# Side-chain replacements in a nanobody against a DUF2442 protein

Target, a bacterial DUF2442 domain-containing protein: MSISANKPLAKNVKFDTDMMWLELVDGRKLGVPLAYFPRLLNAQLEQCQHYEISGGGSGLHWDELDEDISVEYLLMGIGDRARSYSSSENLAA

Starting binder, a nanobody (VHH): QVQLVESGGGLAKPGGSLRLSCVATGTIGEIFFMGWYRQAPGKDRELVAEISRSGITEYADSVKGRFTISRDDAKNAVYLQMSDLKSEDTAVYYCNIQAPDSRDPIILLSAYWGQGTRVTVSS

Co-folded model of the target and the binder:
């Protein structure tokens, strides 16, 4: 099930202590704990800031850290290692 | 049920100053971001300034060095001190706050908007 009327696309990423904040083109902000991504958590801030936006905003890539992140999967919570939320909760809304 | 009450707009001369205020009321969680956007006639709404809960600020290039954003979390308020005003600053200024909807480890913020306060800088 679609999570929005438009594909979620990142235009900017900022790092703040133990979080990274994705700014989406539709104006929403998505906060992701760095603990979810150990390669980012353990990297220097400068390395984290050297990301590339791929797929027109659908993905983030850190060549130095060999890390790729899908914006869609973050928004749906599929990348959460500790849990998987059923799409049925979103459909009920 | 969140309401944003903006104040402090009005008429200024070039080189003058104004201070915008916005107070959020109602049932609202922790506010992660507070900010100001503006929209001049015939133009798209643009970010003017934003401040995070940790105090990290962002400014549009056109206002850097002239405008200062600040927040008061005890009052759920955000302020924009505008100095050295120019005719190009004429616009409707909108207060924006962003607060979480849920307790998920991956936090999606909802945006709340004021109705706008007019700033006119007459040359």
């Amino acid at each position: 099930m679609s999570i929005s009327a438009n594909k979620p696309l990142a235009k900017n990423v900022k790092f703040d202590t133990d979080m990274m904040w994705l700014e989406l083109v539709d104006g929403r902000k998505l906060g992701v704990p760095l603990a979810y991504f150990p390669r980012l958590l353990n990297a220097q801030l400068e390395q984290c800031q050297h990301y590339e936006i791929s797929g027109g905003g659908s993905g983030l890539h850190w060549d130095e850290l060999d890390e790729d992140i899908s914006v869609e999967y973050l928004l749906m919570g599929i990348g959460d290692r500790a849990r998987s939320y059923s799409s049925s909760e979103n459909l009920a809304a | 049920q969140v309401q944003l009450v903006e104040s402090g707009g009005g008429l200024a001369k070039p080189g003058g100053s104004l201070r915008l205020s916005c107070v959020a009321t109602g049932t609202i969680g922790e506010i992660f971001f507070m900010g100001w956007y503006r929209q001049a006639p015939g133009k798209d709404r643009e970010l003017v300034a934003e401040i995070s809960r940790s105090g990290i600020t962002e400014y549009a290039d056109s206002v850097k060095g002239r405008f200062t954003i600040s927040r008061d979390d005890a009052k759920n308020a955000v302020y924009l001190q505008m100095s050295d005003l120019k005719s190009e600053d004429t616009a409707v200024y909108y207060c924006n706050i962003q607060a979480p909807d849920s307790r998920d480890p991956i936090i999606l913020l909802s945006a709340y908007w004021g109705q706008g306060t007019r700033v006119t800088v007459s040359s």

The site combines target strands, carrying K14, D16, W21 and the stretch around R28–G31, with helical L74 and L75. The binder's CDR3 pairs its backbone with target K29 and G31 and reaches the helical leucines. CDR1 supplies phenylalanines against target W21, and CDR2 meets the charged target residues K14, D16 and K29.

All structures and binding effects described here are computed, not measured. Numbering is sequential along each chain, without an antibody scheme. Each trial modifies, and is compared with, the incumbent, the best design so far.

## Trial 1: E58A and L108Y

Against the target, the E58A/L108Y form is predicted to perform far worse than the incumbent. Alanine removes the salt bridge from binder E58 to target K14, while tyrosine enlarges a leucine nestled against target R28, L30 and L75. No reliable pose emerges, and either replacement could be responsible.

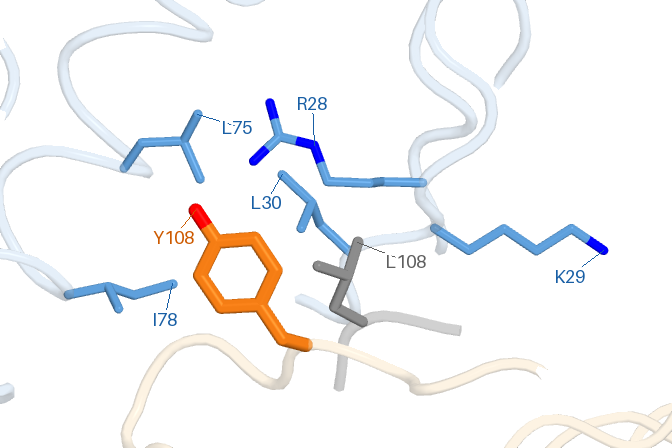
L108Y near target R28, L30 and L75, with the old side chain gray, the new one orange and target residues blue. Here and below, any dashes link polar atoms that lie close in one sampled model; only those that persist from model to model count as bonds in the text.

## Trial 2: S54Y and L108Q

With S54Y and L108Q swapped in, the nanobody ends up a much weaker predicted binder. Binder S54 in CDR2 hydrogen-bonds to target D16, and tyrosine moves that hydroxyl much farther out. Glutamine brings a polar amide to L108's largely nonpolar surroundings. Both are plausible costs, though the variant's placement is uncertain.

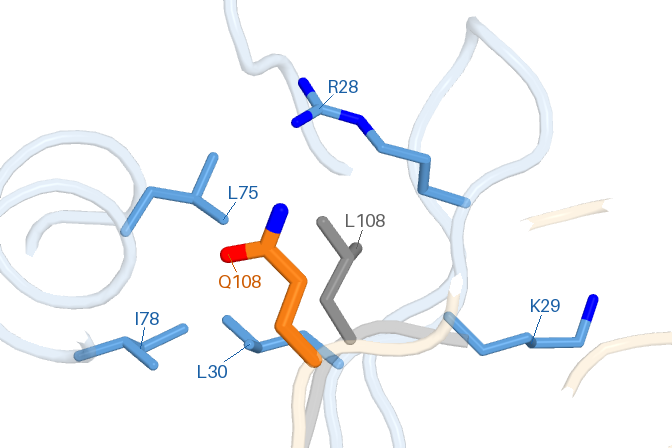
L108Q beside target R28, L30 and L75.

## Trial 3: S54T and D104N

Introduced into the incumbent, S54T and D104N produce a loss in predicted binding. Threonine retains the hydroxyl that binder S54 offers target D16, and binder D104 in CDR3 has no steady target contact. The model yields no dependable pose, and the contacts do not explain why such mild changes fare poorly.

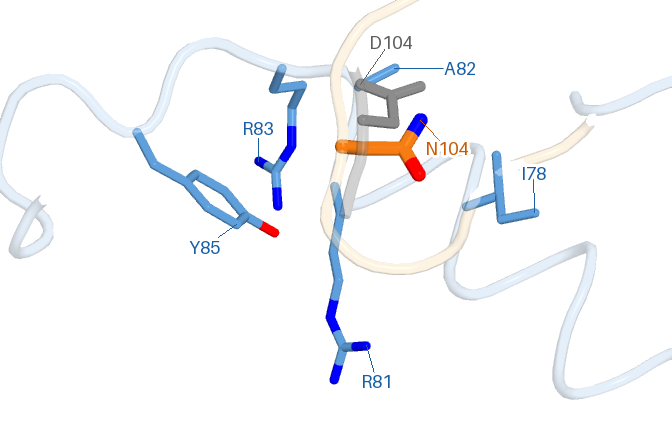
D104N with target I78, R81 and R83.

## Trial 4: F33S and D104L

Taken together, F33S and D104L are a large loss for predicted binding. Binder F33 lies against target W21 and K29, a surface serine is too small to cover. Since binder D104 has no lasting contact to give up, the missing ring is the likelier cause, although the new arrangement is unresolved.

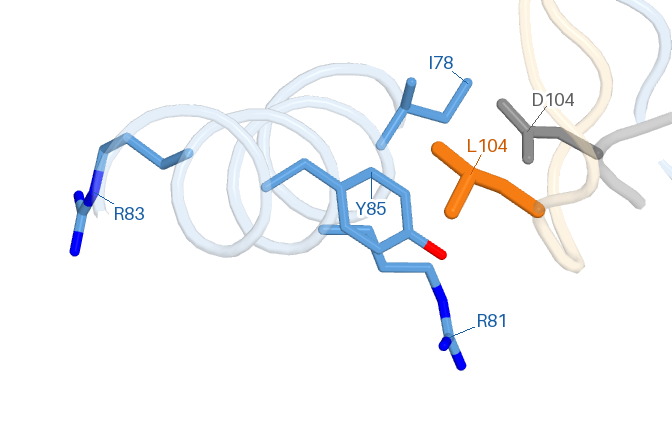
D104L with target I78, R81 and Y85.

## Trial 5: F32K and L108N

With F32K and L108N in place, the binder is expected to underperform the incumbent by a wide margin. Lysine replaces a CDR1 ring resting on target W21, and asparagine puts a polar group where leucine meets target L30 and L75. No convincing pose results; lost nonpolar packing may be why.

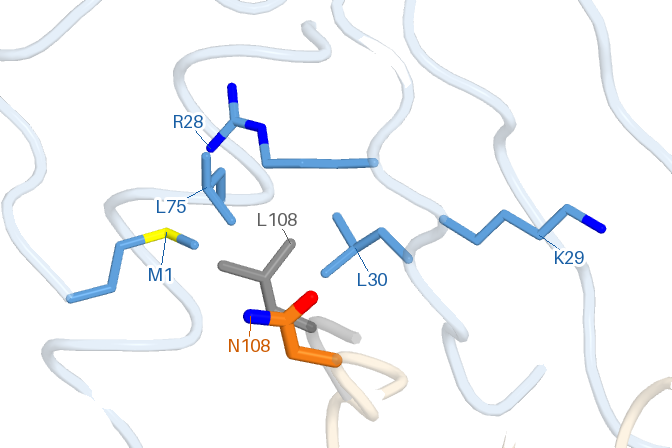
L108N near target R28, L30 and L75.

## Trial 6: I56F and L109Q

This trial combines I56F and L109Q, which are predicted to hurt binding severely. Phenylalanine adds bulk where binder I56 touches target D16. Binder L109 rests on target W21 and K29 and pairs with the K29 backbone. Glutamine may fit this tight spot poorly, but the complex is too uncertain to tell.

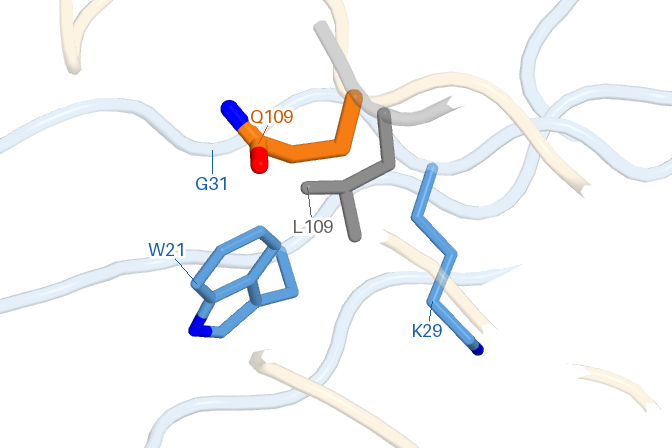
L109Q beside target W21, K29 and G31.

## Trial 7: F32Q and E50Y

The F32Q/E50Y form is modelled to perform worse against the target than the incumbent. Glutamine replaces the binder ring on target W21, and tyrosine removes the charge behind the salt bridge from binder E50 to target K29. That lost pairing is a plausible cost, though the variant has no well-defined pose.

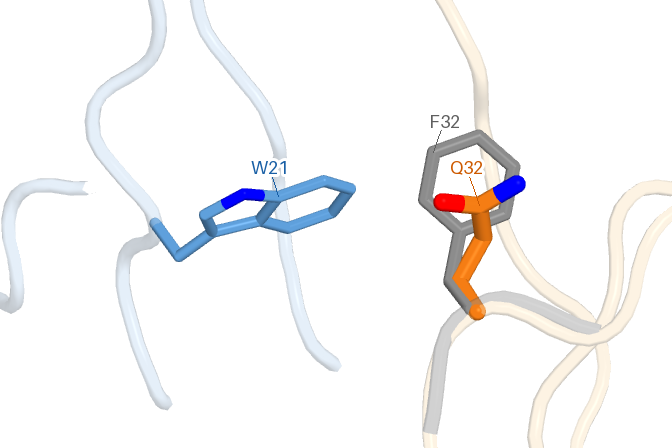
F32Q near target W21, with the variant superimposed on the earlier design's pose.

## Trial 8: D104R and L109A

Swapping in D104R and L109A leaves a weaker predicted binder. Arginine reverses the charge at a binder position without steady contacts, while alanine removes most of the side chain touching target W21 and K29. Reduced packing may contribute, but no trustworthy pose is available to show it.

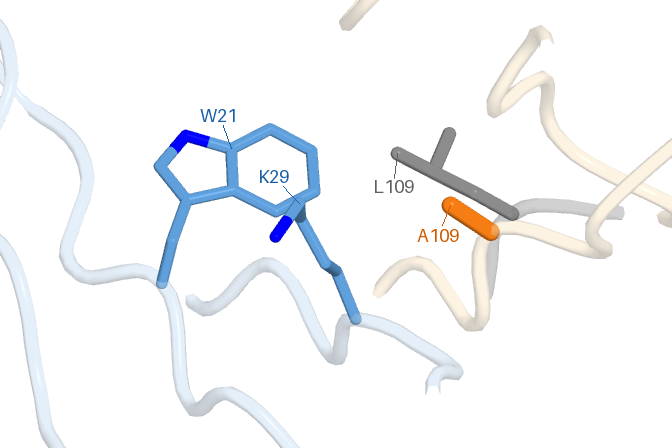
L109A beside target W21 and K29.

## Trial 9: S54Y and Q98W

Added to the incumbent, S54Y and Q98W produce a computed loss in binding. Large rings replace the binder serine bonded to target D16 and the CDR3 glutamine lying against target K29. The binding mode becomes uncertain, perhaps through crowding at either position.

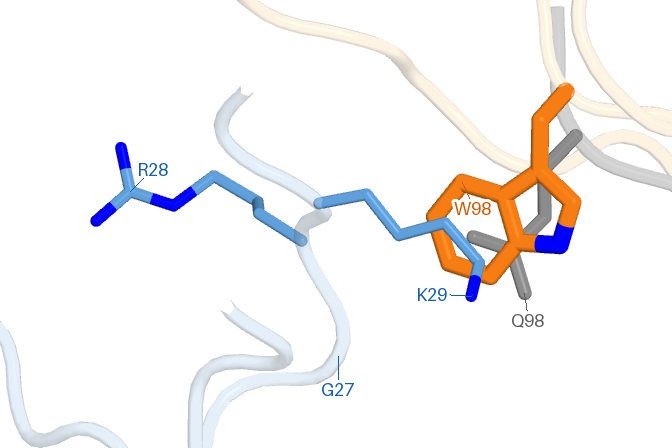
Q98W near target G27, R28 and K29.

## Trial 10: I106S and I107H

On balance, I106S and I107H are a predicted loss for binding. Serine gives up the nonpolar bulk that binder I106 sets against target L30 and L74. Histidine could retain the backbone bond from binder I107 to target G31, but it too is more polar. The model finds no secure placement.

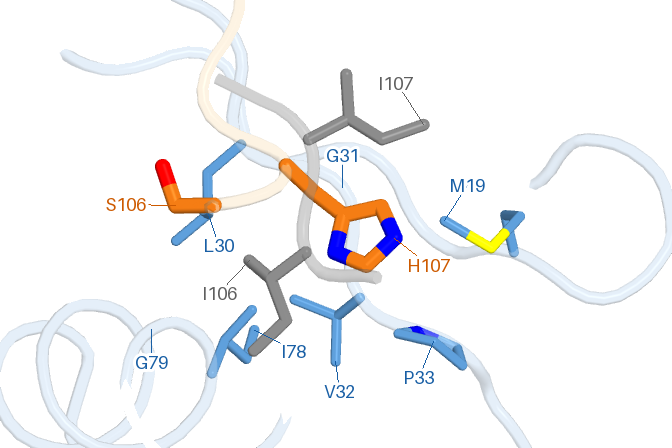
I106S and I107H near target L30, G31 and P33.

## Trial 11: F32E and I106P

With F32E and I106P in place, the binder is predicted to outperform the incumbent. Binder E32 still rests on target W21, so that contact does not require a ring. Binder P106 trades contact with target L30 and L74 for I78. Neighbouring binder P105 now touches target P33 and hydrogen-bonds through its backbone to target Y36, while binder S52 gains a hydrogen bond to target D16.

Consecutive prolines may hold CDR3 in a suitable shape, although neither replacement is tested alone. Both are carried forward.

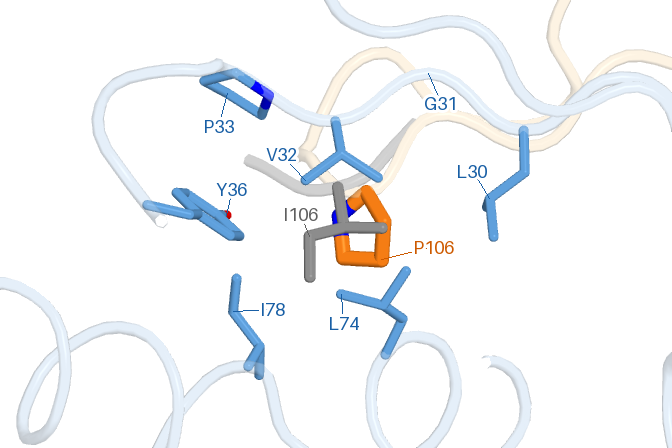
I106P with target L30, P33, Y36, L74 and I78.

## Trial 12: S54D and L109I

Next come S54D and L109I, which are expected to hurt binding greatly. Aspartate puts a negative charge where binder S54 bonds to target D16, inviting repulsion. Isoleucine keeps the binder nonpolar beside target W21 and K29 but alters its shape. With the pose undetermined, the two effects cannot be separated.

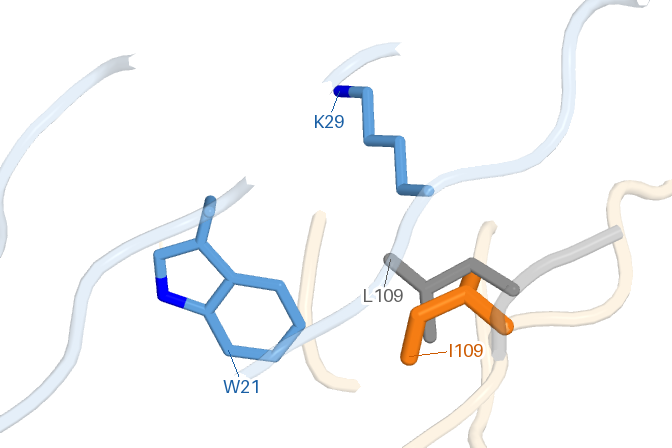
L109I beside target W21 and K29.

## Trial 13: P105Y and L109H

Against the target, the P105Y/L109H form performs far worse than the incumbent in the prediction. Tyrosine replaces the binder proline that meets target P33 and Y36, probably loosening the loop. Histidine introduces a polar ring against target W21 and K29. No credible pose remains.

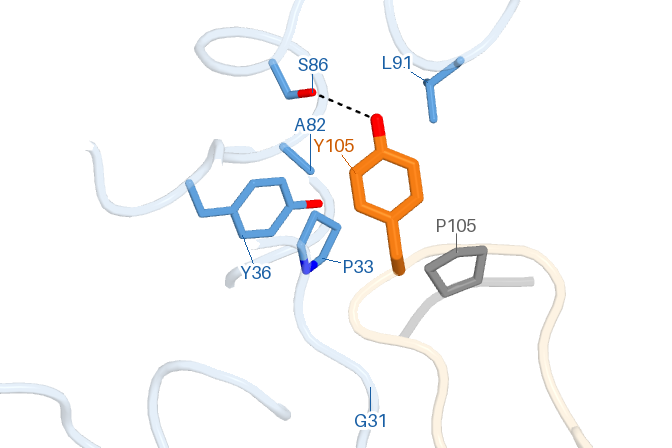
P105Y near target P33 and Y36.

## Trial 14: P106A and I107V

With P106A and I107V swapped in, the design ends up a weaker predicted binder. Binder V107 preserves the backbone bond to target G31, but A106 loses the contact with target I78. Binder P105 also loses its hold on target P33 and Y36. This supports the inference that proline at 106 positions its neighbour, though valine may share the cost.

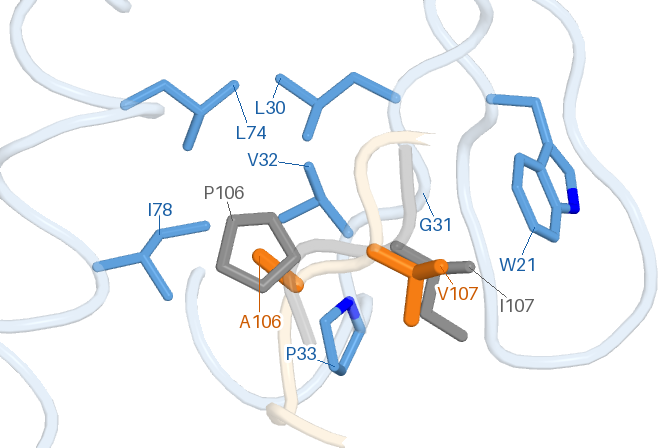
P106A and I107V with target G31, P33 and I78.

## Trial 15: P106L and L108N

Introduced together, P106L and L108N produce a large loss in modelled binding. Leucine removes the binder's rigid ring beside target I78, and asparagine replaces the leucine touching target R28 and L30. The pose is unreliable, possibly because both loop shape and nonpolar packing suffer.

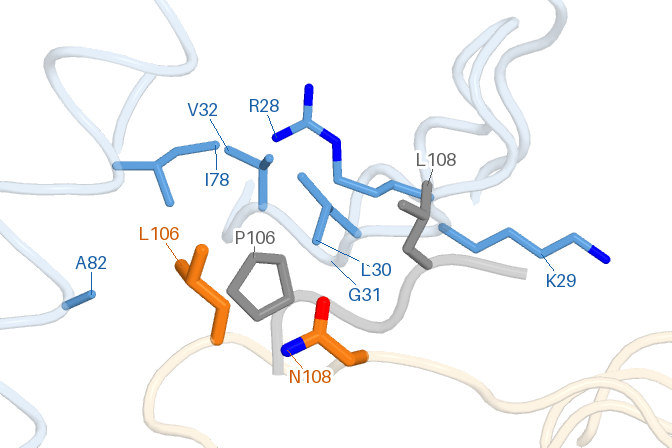
P106L and L108N near target R28, L30 and I78.

## Trial 16: P100A and A111P

As a pair, P100A and A111P are a predicted gain for binding. Binder position 100 in CDR3 has no steady target contact before or after. Position 111 also has none as alanine, but proline there settles against target G27 and R28. This added surface is a plausible source of the gain, though freeing the backbone at 100 could also help. Both replacements are kept.

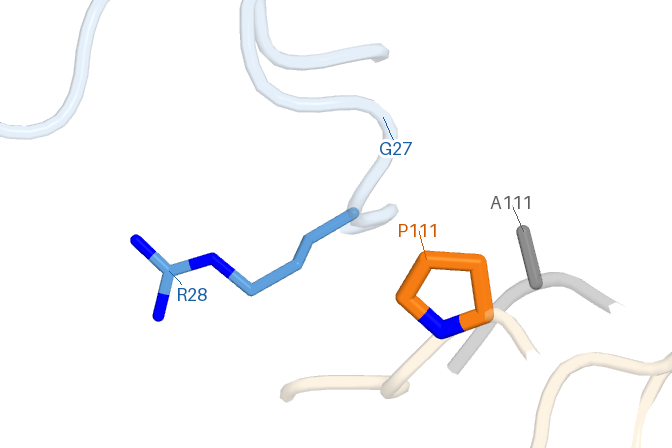
A111P beside target G27 and R28.

## Trial 17: Q98A and L109T

With Q98A and L109T in place, the binder is computed to outperform the incumbent. Binder Q98, which in the incumbent hydrogen-bonds to the target G27 backbone and rests on K29, becomes an alanine that only grazes K29. Binder T109 gives up packing on target K29 but keeps the W21 contact and the backbone pairing, and adds another hydrogen bond to the K29 backbone.

Threonine's short reach to a hydroxyl, which the other residues tried at 109 lack, may suit this strand edge. Its contribution is not separated from that of alanine, and both enter the incumbent.

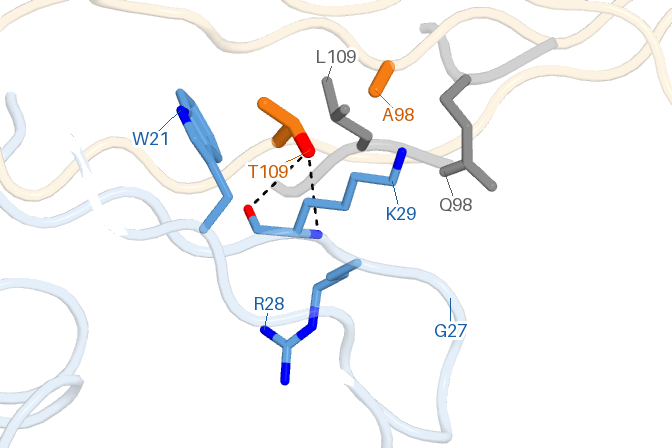
Q98A and L109T with target W21, G27 and K29.

## Trial 18: E50V and S52Y

Here the replacements are E50V and S52Y, which are predicted to hurt binding badly. Valine cannot form the salt bridges that binder E50 now makes with target K14 and K29. Tyrosine replaces the short binder serine bonded to target D16. The variant lacks a firm pose, consistent with disruption of this polar network.

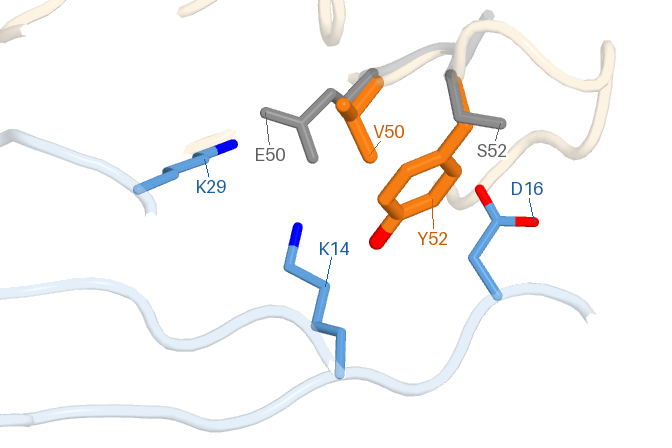
E50V and S52Y near target K14, D16 and K29, with the variant superimposed on the earlier design's pose.

## Trial 19: I107Y and L108G

The I107Y/L108G form is expected to perform far worse against the target than the incumbent. Binder Y107 keeps the W21 contact and G31 backbone bond on the target, and adds packing on M19 and G31. However, binder G108 merely brushes target K29 and L30, where leucine covered R28, L30, L75 and I78. Binder P111 also leaves target G27 and R28. Tyrosine's extra surface apparently cannot offset these losses.

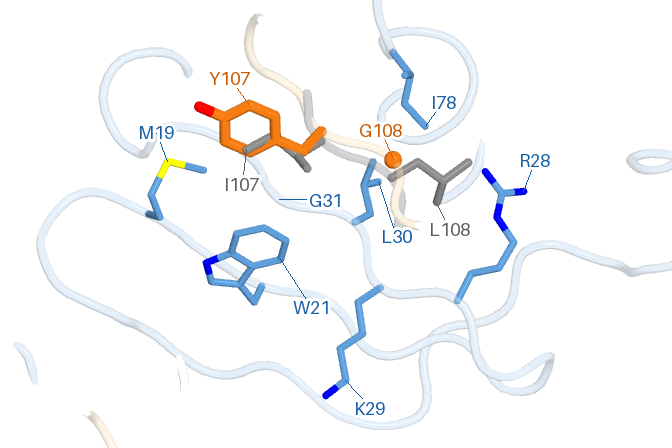
I107Y and L108G with target M19, W21, L30 and I78.

## The final design

The best design is that of trial 17, carrying F32E, Q98A, P100A, I106P, L109T and A111P. It is predicted to bind far better than the start, and its interface is modelled with confidence.

Final sequence: QVQLVESGGGLAKPGGSLRLSCVATGTIGEIEFMGWYRQAPGKDRELVAEISRSGITEYADSVKGRFTISRDDAKNAVYLQMSDLKSEDTAVYYCNIAAADSRDPPILTSPYWGQGTRVTVSS

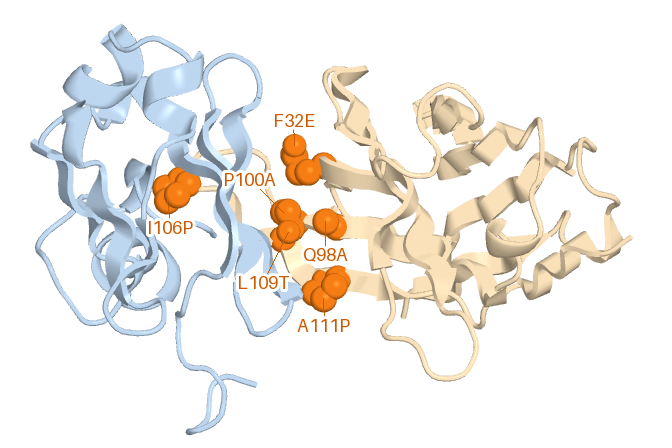
The final complex, with the target pale blue, the binder pale orange and side chains that differ from the start as orange spheres.

## What the target wants

Because every trial pairs two replacements, preferences at single positions are inferences. The predictions favor a CDR3 whose residues 107 and 109 pair with the backbone of target G31 and K29. Between them, binder L108 covers target R28, L30, L75 and I78; every variant with an aromatic, amide or glycine there fares far worse. Threonine is favored at binder 109, and prolines at 105, 106 and 111 meet target P33, I78 and G27–R28 respectively.

Elsewhere, the predictions favor binder F33 against target W21 and K29, while position 32 accepts glutamate and 98 accepts alanine. CDR2 is best left with acidic E50 and E58 facing the target lysines, and small hydroxyl-bearing S52 and S54 at target D16. The modelled outcomes argue against removing those charges, adding bulk or negative charge beside target D16, and replacing binder L108 or the consecutive prolines.